Interviewer: The target is a heme oxygenase-like protein from Mucilaginibacter.

Target sequence: MLAEQLKHDTLESHQALEKILITKIRAIRSTNDYINLLQLFYTYFGGLEKQMSTMLVSDILPDYHDRRKAASLAEDITALGATPAELAATGSLPVLGSVPAALGALYVIEGSTLGGQVISRMIAGQLTLPEQLGLSFFTGYGAETQPMWQKFKNSINGLALTPEEALAMIDAARETFVKFKKWMDSHG

Starting minibinder sequence: NSESSEERVEEVKEEVEEEIERRAKKGPMSPDQLVEVAEEVVDQNGGFSEDDILFVLLWIVWVFN

Designer: Everything said here about structure and binding comes from computed predictions, not measurements.

Interviewer: The first candidate changes the binder by p.Lys13Phe, p.Leu57Phe and p.Asn65Phe. Lys13 has no lasting target contact, Leu57 rests on target Val118, and Asn65 meets target Leu114 and makes backbone hydrogen bonds to Trp149 and Lys153. True or false: predicted binding stays about equal?

Designer: False; it is predicted to be far worse, so the start remains the parent sequence. No reliable bound arrangement emerges. Bulky rings may crowd the interface, but no single change can be blamed.

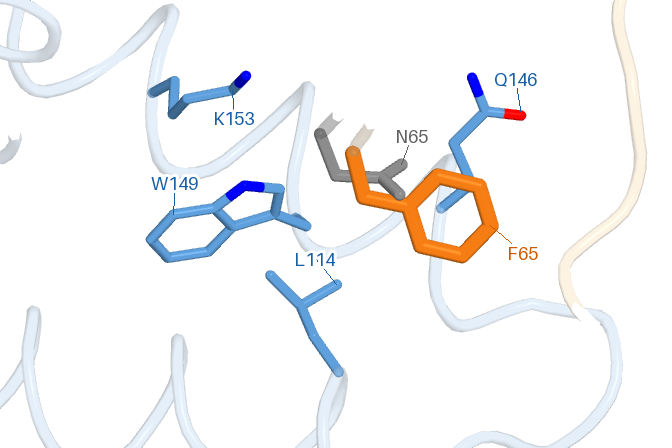
Binder change p.Asn65Phe near target Leu114, Gln146, Trp149 and Lys153, with the old side chain gray, the new one orange and target residues blue. The close-ups each come from a single predicted structure, whose polar contacts are dashed; the discussion ignores those that don't recur across predictions.

Interviewer: Next come p.Glu50Tyr, p.Leu58Ile and p.Asn65Val, again replacing the terminal asparagine. Glu50 lies against target Arg26, and Leu58 sits among target Glu18, Ile22, Gly115 and Val118. Is predicted binding stronger or weaker?

Designer: Much weaker, and the parent sequence stays. The binder's placement is uncertain. Losing an acid beside arginine could matter, as could reshaping the leucine, but the effects can't be separated.

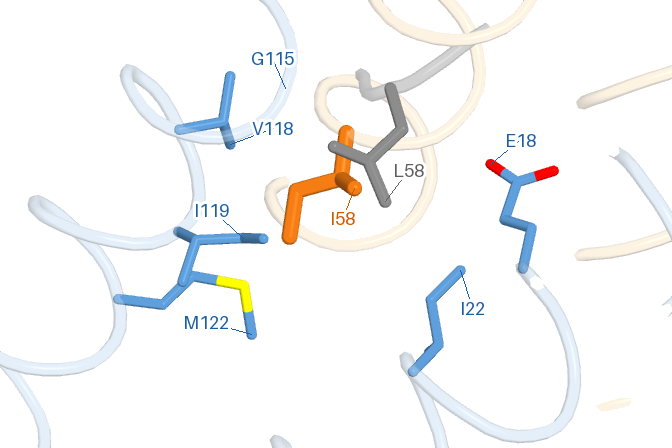
p.Leu58Ile with target Glu18, Ile22, Gly115, Val118, Ile119 and Met122.

Interviewer: Consider p.Glu6Asp with p.Leu58Asp. Glu6, in the binder's first helix, has no regular target contact, while Leu58 occupies that site in the third helix. Do they weaken predicted binding?

Designer: Yes, greatly, and both are dropped. The complex can't be modelled with confidence. I suspect Asp58, which would put a charge among nonpolar groups and near target Glu18.

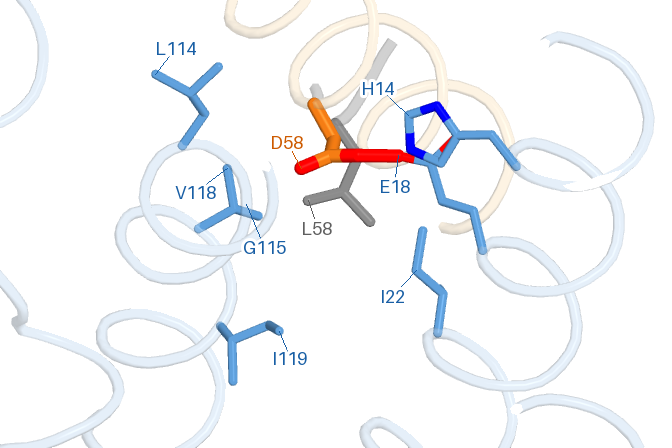
p.Leu58Asp with target residues including Glu18, Ile22, Gly115 and Val118.

Interviewer: Take p.Glu50Lys alone, at the residue lying against target Arg26. I claim it binds about as well as the parent sequence. True?

Designer: False; predicted binding is worse, with no dependable placement, so Glu50 stays. Lysine probably brings an unwelcome positive charge beside the arginine.

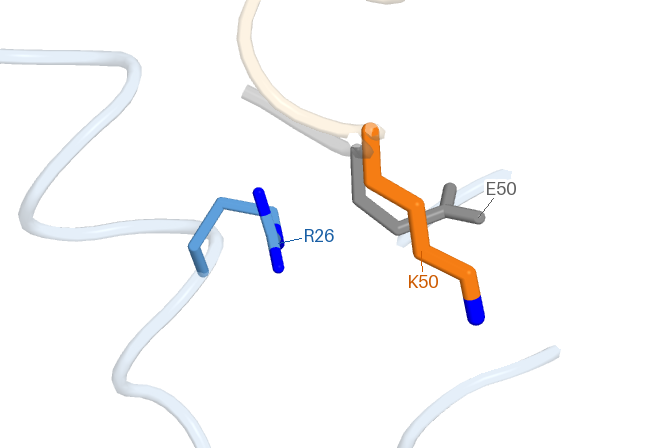
p.Glu50Lys beside target Arg26.

Interviewer: In the binder's second helix, Glu39 just grazes target Arg121. With p.Glu39Asp, stronger or weaker?

Designer: Far weaker in the prediction, and it isn't kept. The bound position becomes uncertain. Aspartate has a shorter reach and favors helices less, but such a faint contact doesn't explain so large a loss.

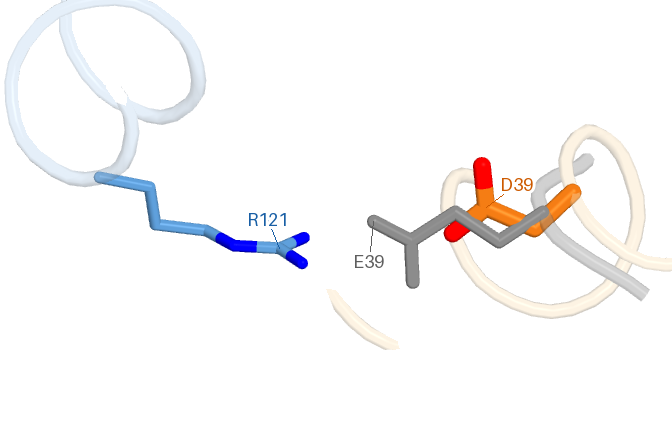
p.Glu39Asp beside target Arg121.

Interviewer: Near the end of the binder's third helix, Val63 makes a backbone hydrogen bond to target Lys7. I wonder whether p.Val63Glu makes a weaker binder.

Designer: Not weaker; it is predicted to be stronger, and becomes the parent sequence. The backbone bond persists. Binder Leu58, Val61 and Asn65 gain contacts with target Ile119, Val118 and Gln146, respectively. An acid may suit the surroundings of Lys7, though no salt bridge to it appears.

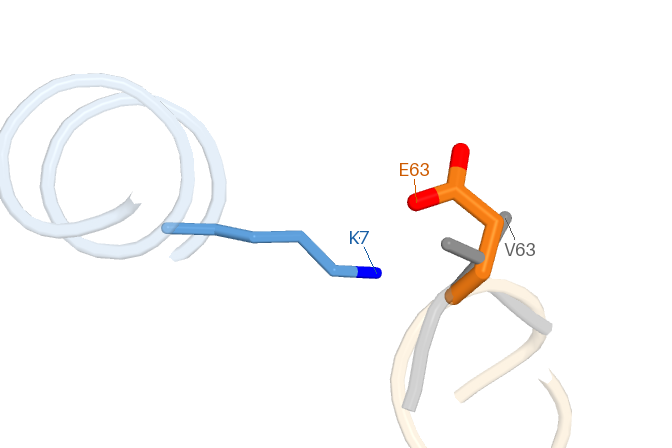
p.Val63Glu beside target Lys7.

Interviewer: Now p.Lys25Ala and p.Leu57Ile. Binder Lys25 has no persistent target contact, and Leu57 leans on target Val118. About equal to the parent sequence, true or false?

Designer: True, as predicted, so the parent sequence stands. Ala25 makes no lasting contact, and Ile57 still meets Val118, suggesting either aliphatic shape serves. Other contacts trade off: the salt bridge to target Arg121, for instance, passes from binder Glu39 to Asp32.

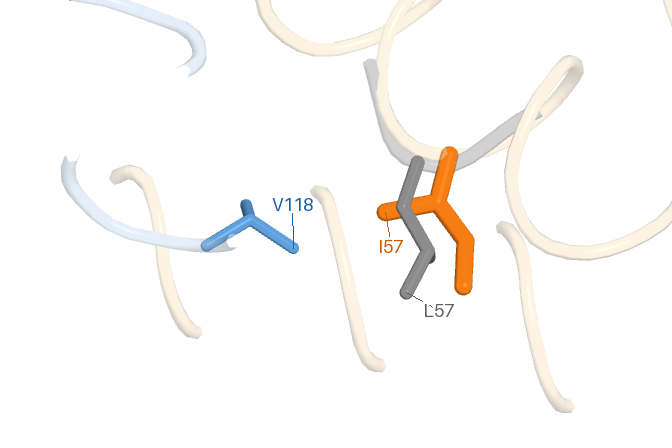
p.Leu57Ile beside target Val118.

Interviewer: What about p.Leu54Met with p.Phe64Gln? Leu54 nestles among target Ile22, Ile25, Arg26 and Met122, while Phe64 only brushes target Lys7. Stronger or weaker?

Designer: Stronger, by prediction, and both enter the parent sequence. Met54 keeps the same neighbors, Gln64 has no steady contact, and the recently gained contacts with target Ile119 and Val118 disappear. The contacts don't explain the gain. Flexible methionine may fit better, or replacing a little-used aromatic ring with a polar group may help.

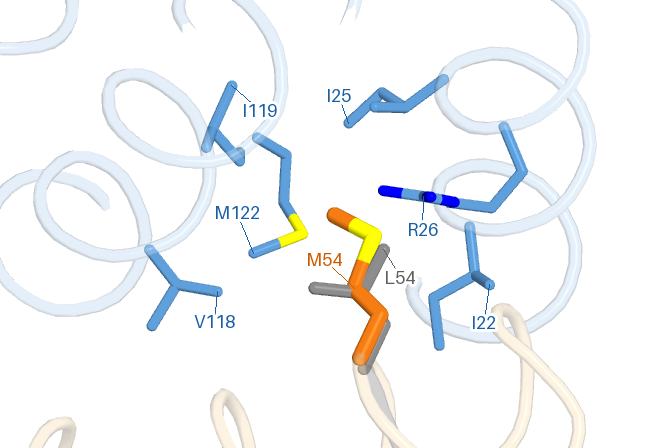
p.Leu54Met with target Ile22, Ile25, Arg26, Val118, Ile119 and Met122.

Interviewer: The next candidate has p.Glu39Val, p.Glu50Asp and p.Phe55Met. Glu39 and Glu50 currently form salt bridges with target Arg121 and Arg26, respectively, and Phe55 rests on target Ile22. Would you expect weaker binding?

Designer: Yes, much weaker, so none is carried forward. Asp50 keeps its bridge and Met55 still meets Ile22, but Val39 loses Arg121. Hydrogen bonds to target His14 and Gln146 also go. The missing acid at 39 is a plausible cause, though it isn't isolated.

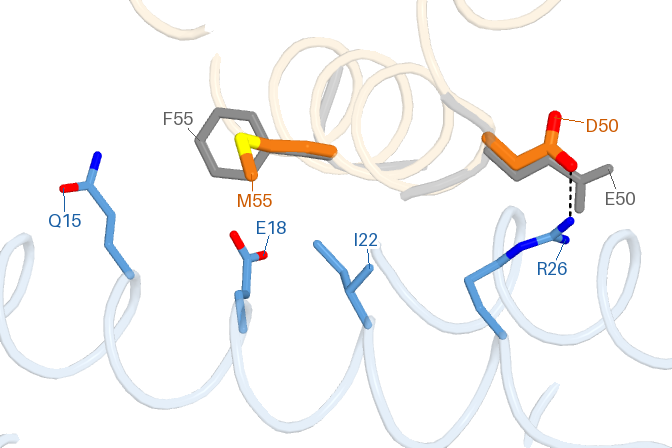
p.Phe55Met and p.Glu50Asp with target Gln15, Glu18, Ile22 and Arg26.

Interviewer: Then p.Glu50Asp, p.Asp51Glu and p.Phe55Tyr. Glu50 pairs with target Arg26, Asp51 touches target Ile22 and Arg26, and Phe55 touches that same isoleucine. True or false: about equal?

Designer: False; predicted binding is better, and this becomes the parent sequence. Asp50 keeps the salt bridge and adds a backbone hydrogen bond to Arg26. The longer Glu51 reaches target Thr23 and hydrogen-bonds to it, while Tyr55 stays on Ile22. The added polar contacts may help, but the credit belongs to the set.

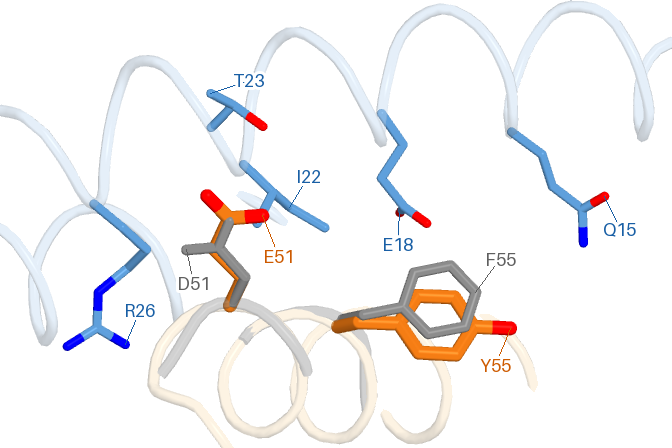
p.Asp51Glu and p.Phe55Tyr with target Gln15, Glu18, Ile22, Thr23 and Arg26.

Interviewer: Consider p.Leu58Phe and p.Trp59Gln. Leu58 still sits among target Glu18, Ile22, Gly115 and Val118, and Trp59 has no regular partner. Stronger or weaker?

Designer: Weaker in the model, so both are dropped. Phe58 adds target Ile119 and Gln59 hydrogen-bonds to target Glu18, but binder Glu51 no longer rests against target Thr23. The ring may be too large, nudging the helix out of place.

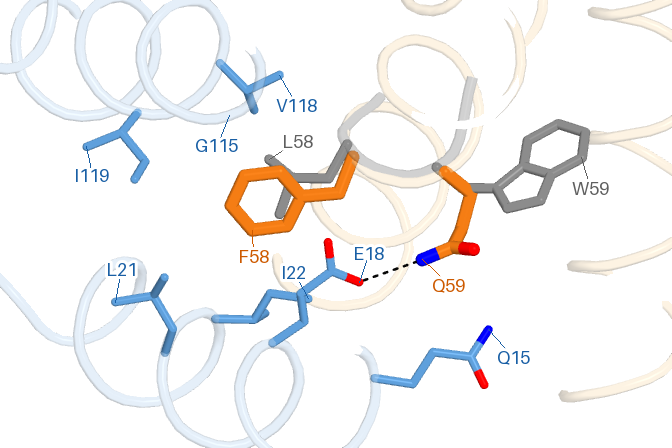
p.Leu58Phe and p.Trp59Gln with target residues including Glu18, Ile22, Val118 and Ile119.

Interviewer: Next are p.Pro31Leu and p.Glu51Asp. Pro31, in the second helix, touches target Gln117 and Gln146; Glu51 meets target Ile22, Thr23 and Arg26. Might this be a weaker binder?

Designer: Not weaker, just about equivalent in the prediction, and the parent sequence stays. Leu31 adds target Leu114 and Thr145, plus a backbone hydrogen bond to Gln146, while Asp51 loses Thr23. Gain and loss may cancel, or neither may matter much.

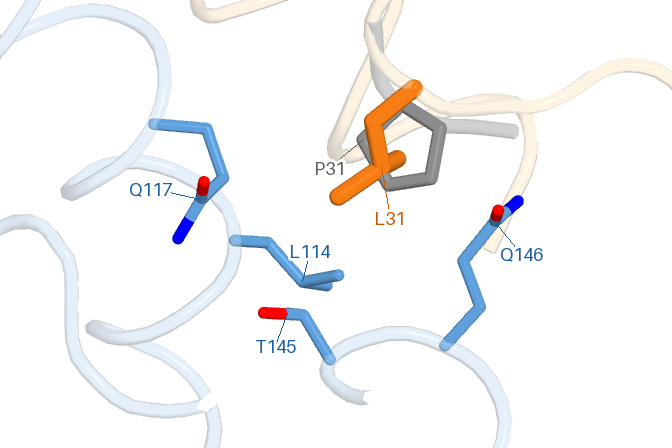
p.Pro31Leu with target Leu114, Gln117, Thr145 and Gln146.

Interviewer: Now p.Leu57Ile, p.Trp59Gln and p.Val61Leu. Leu57 rests on target Val118, Trp59 lacks a steady contact, and Val61 rests on target Leu114. My claim is about equal binding. True?

Designer: False; it is predicted to be worse and isn't kept. Ile57 holds its contact and Gln59 hydrogen-bonds to target Gln15 and Glu18, but Leu61 only skims target Leu114, Gly115 and Val118. Since Ile57 is tolerated in an earlier candidate, a poor fit at 61 is my tentative explanation.

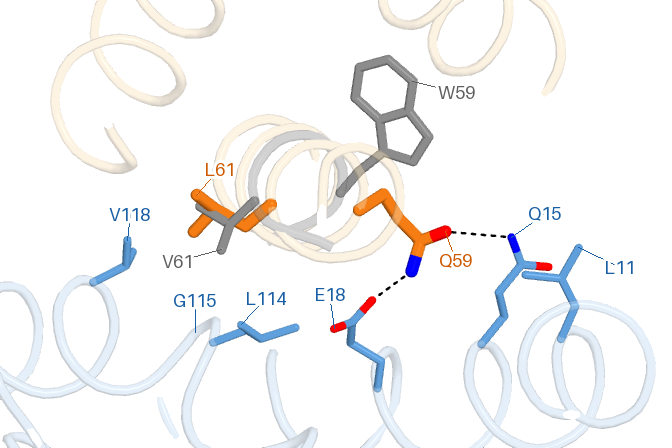
p.Trp59Gln and p.Val61Leu with target Leu11, Gln15, Glu18, Leu114, Gly115 and Val118.

Interviewer: And p.Leu58Phe by itself, replacing the leucine between target Ile22 and Gly115? Stronger or weaker?

Designer: Predicted to be far weaker, so Leu58 stays. The ring again reaches target Ile119, while binder Glu51 and Tyr55 lose their packing against target Thr23 and Ile22, respectively. That supports crowding as the cause. It also suggests that Gln59 softens the loss when the two come together.

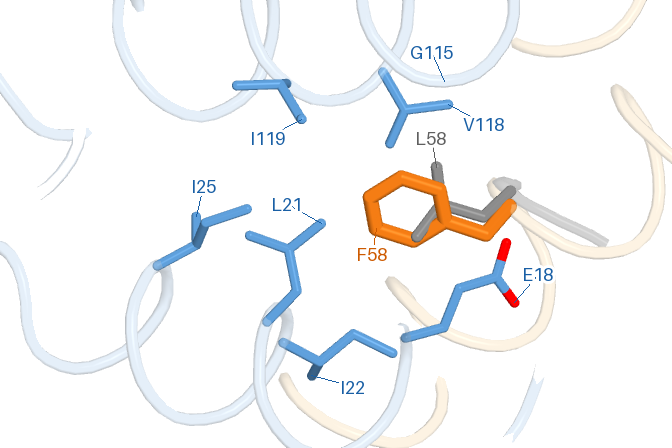
p.Leu58Phe with target Glu18, Leu21, Ile22, Ile25, Gly115, Val118 and Ile119.

Interviewer: Take p.Glu39Asp with p.Leu58Ile. Glu39 forms its salt bridge with target Arg121, and Leu58 has the same neighbors as before. Do these make a weaker binder?

Designer: Yes, far weaker as computed, with no trustworthy docked structure, and the parent sequence stands. Asp39 fares badly alone in the starting sequence, so it could account for this. Isoleucine, branching closer to the backbone, may also fit poorly.

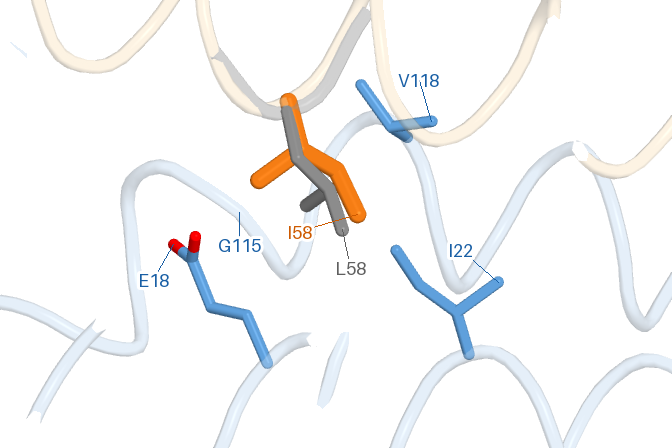
p.Leu58Ile with target Glu18, Ile22, Gly115 and Val118.

Interviewer: Consider p.Val35Ser, p.Asp50Glu and p.Glu51Lys. Val35 leans on target Arg121, Asp50 pairs with target Arg26, and Glu51 hydrogen-bonds to target Thr23. About equal, true or false?

Designer: True, predicted binding is about equal, so the parent sequence is retained. Ser35 hydrogen-bonds to Arg121, and Glu50 keeps the salt bridge without the backbone bond. Lys51 loses the hydrogen bond but still lies against target Ile22, Thr23 and Arg26. Charge seems to matter less at 51 than at 50.

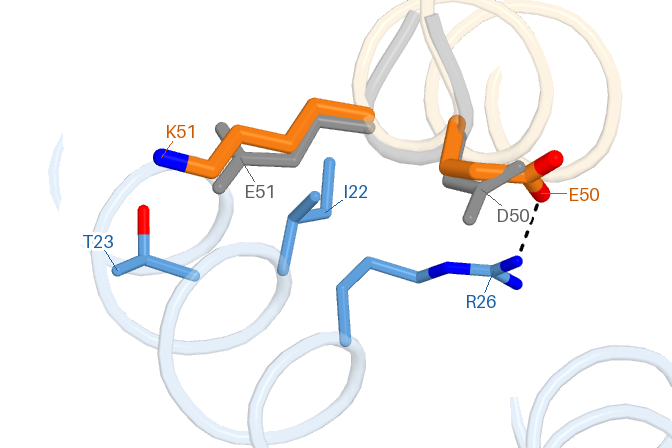
p.Glu51Lys and p.Asp50Glu with target Ile22, Thr23 and Arg26.

Interviewer: Which design comes out best overall?

Designer: The one carrying p.Glu50Asp, p.Asp51Glu, p.Leu54Met, p.Phe55Tyr, p.Val63Glu and p.Phe64Gln. It is predicted to bind far better than the start, with a confidently modelled interface.

Final sequence: NSESSEERVEEVKEEVEEEIERRAKKGPMSPDQLVEVAEEVVDQNGGFSDEDIMYVLLWIVWEQN

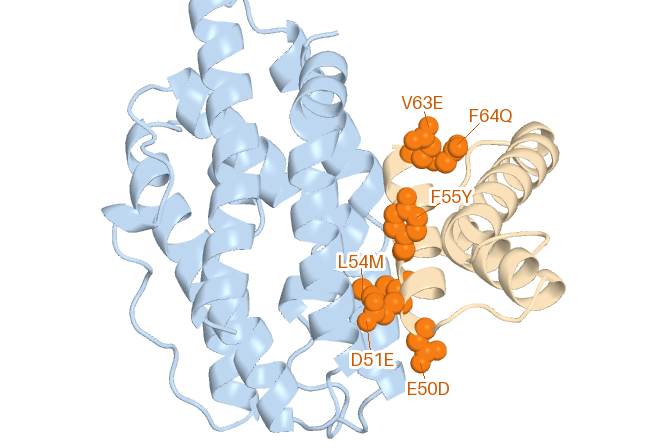
The final complex, with the target pale blue, the binder pale orange and side chains that differ from the start as orange spheres.

Interviewer: What does this target want from a binder?

Designer: The predictions favor a third helix laying nonpolar side chains along target Ile22, Leu114, Gly115 and Val118. That means leucine at binder position 58, methionine at 54, leucine or isoleucine at 57, and probably compact valine at 61, with tyrosine at 55 in the best design. Binder Trp62 sits among target Lys7, His14, Tyr107, Gly111, Leu114 and Trp149, though it is never varied, and Asn65 is replaced only alongside other changes.

Around that core, they favor glutamate at binder position 39 for target Arg121, either acid at 50 for target Arg26, and glutamate at 63 near target Lys7. Positions 31, 35 and 51 appear more forgiving. They disfavor lysine at 50, shortening Glu39, and replacing Leu58, where even a ring that touches more of the target lowers predicted binding.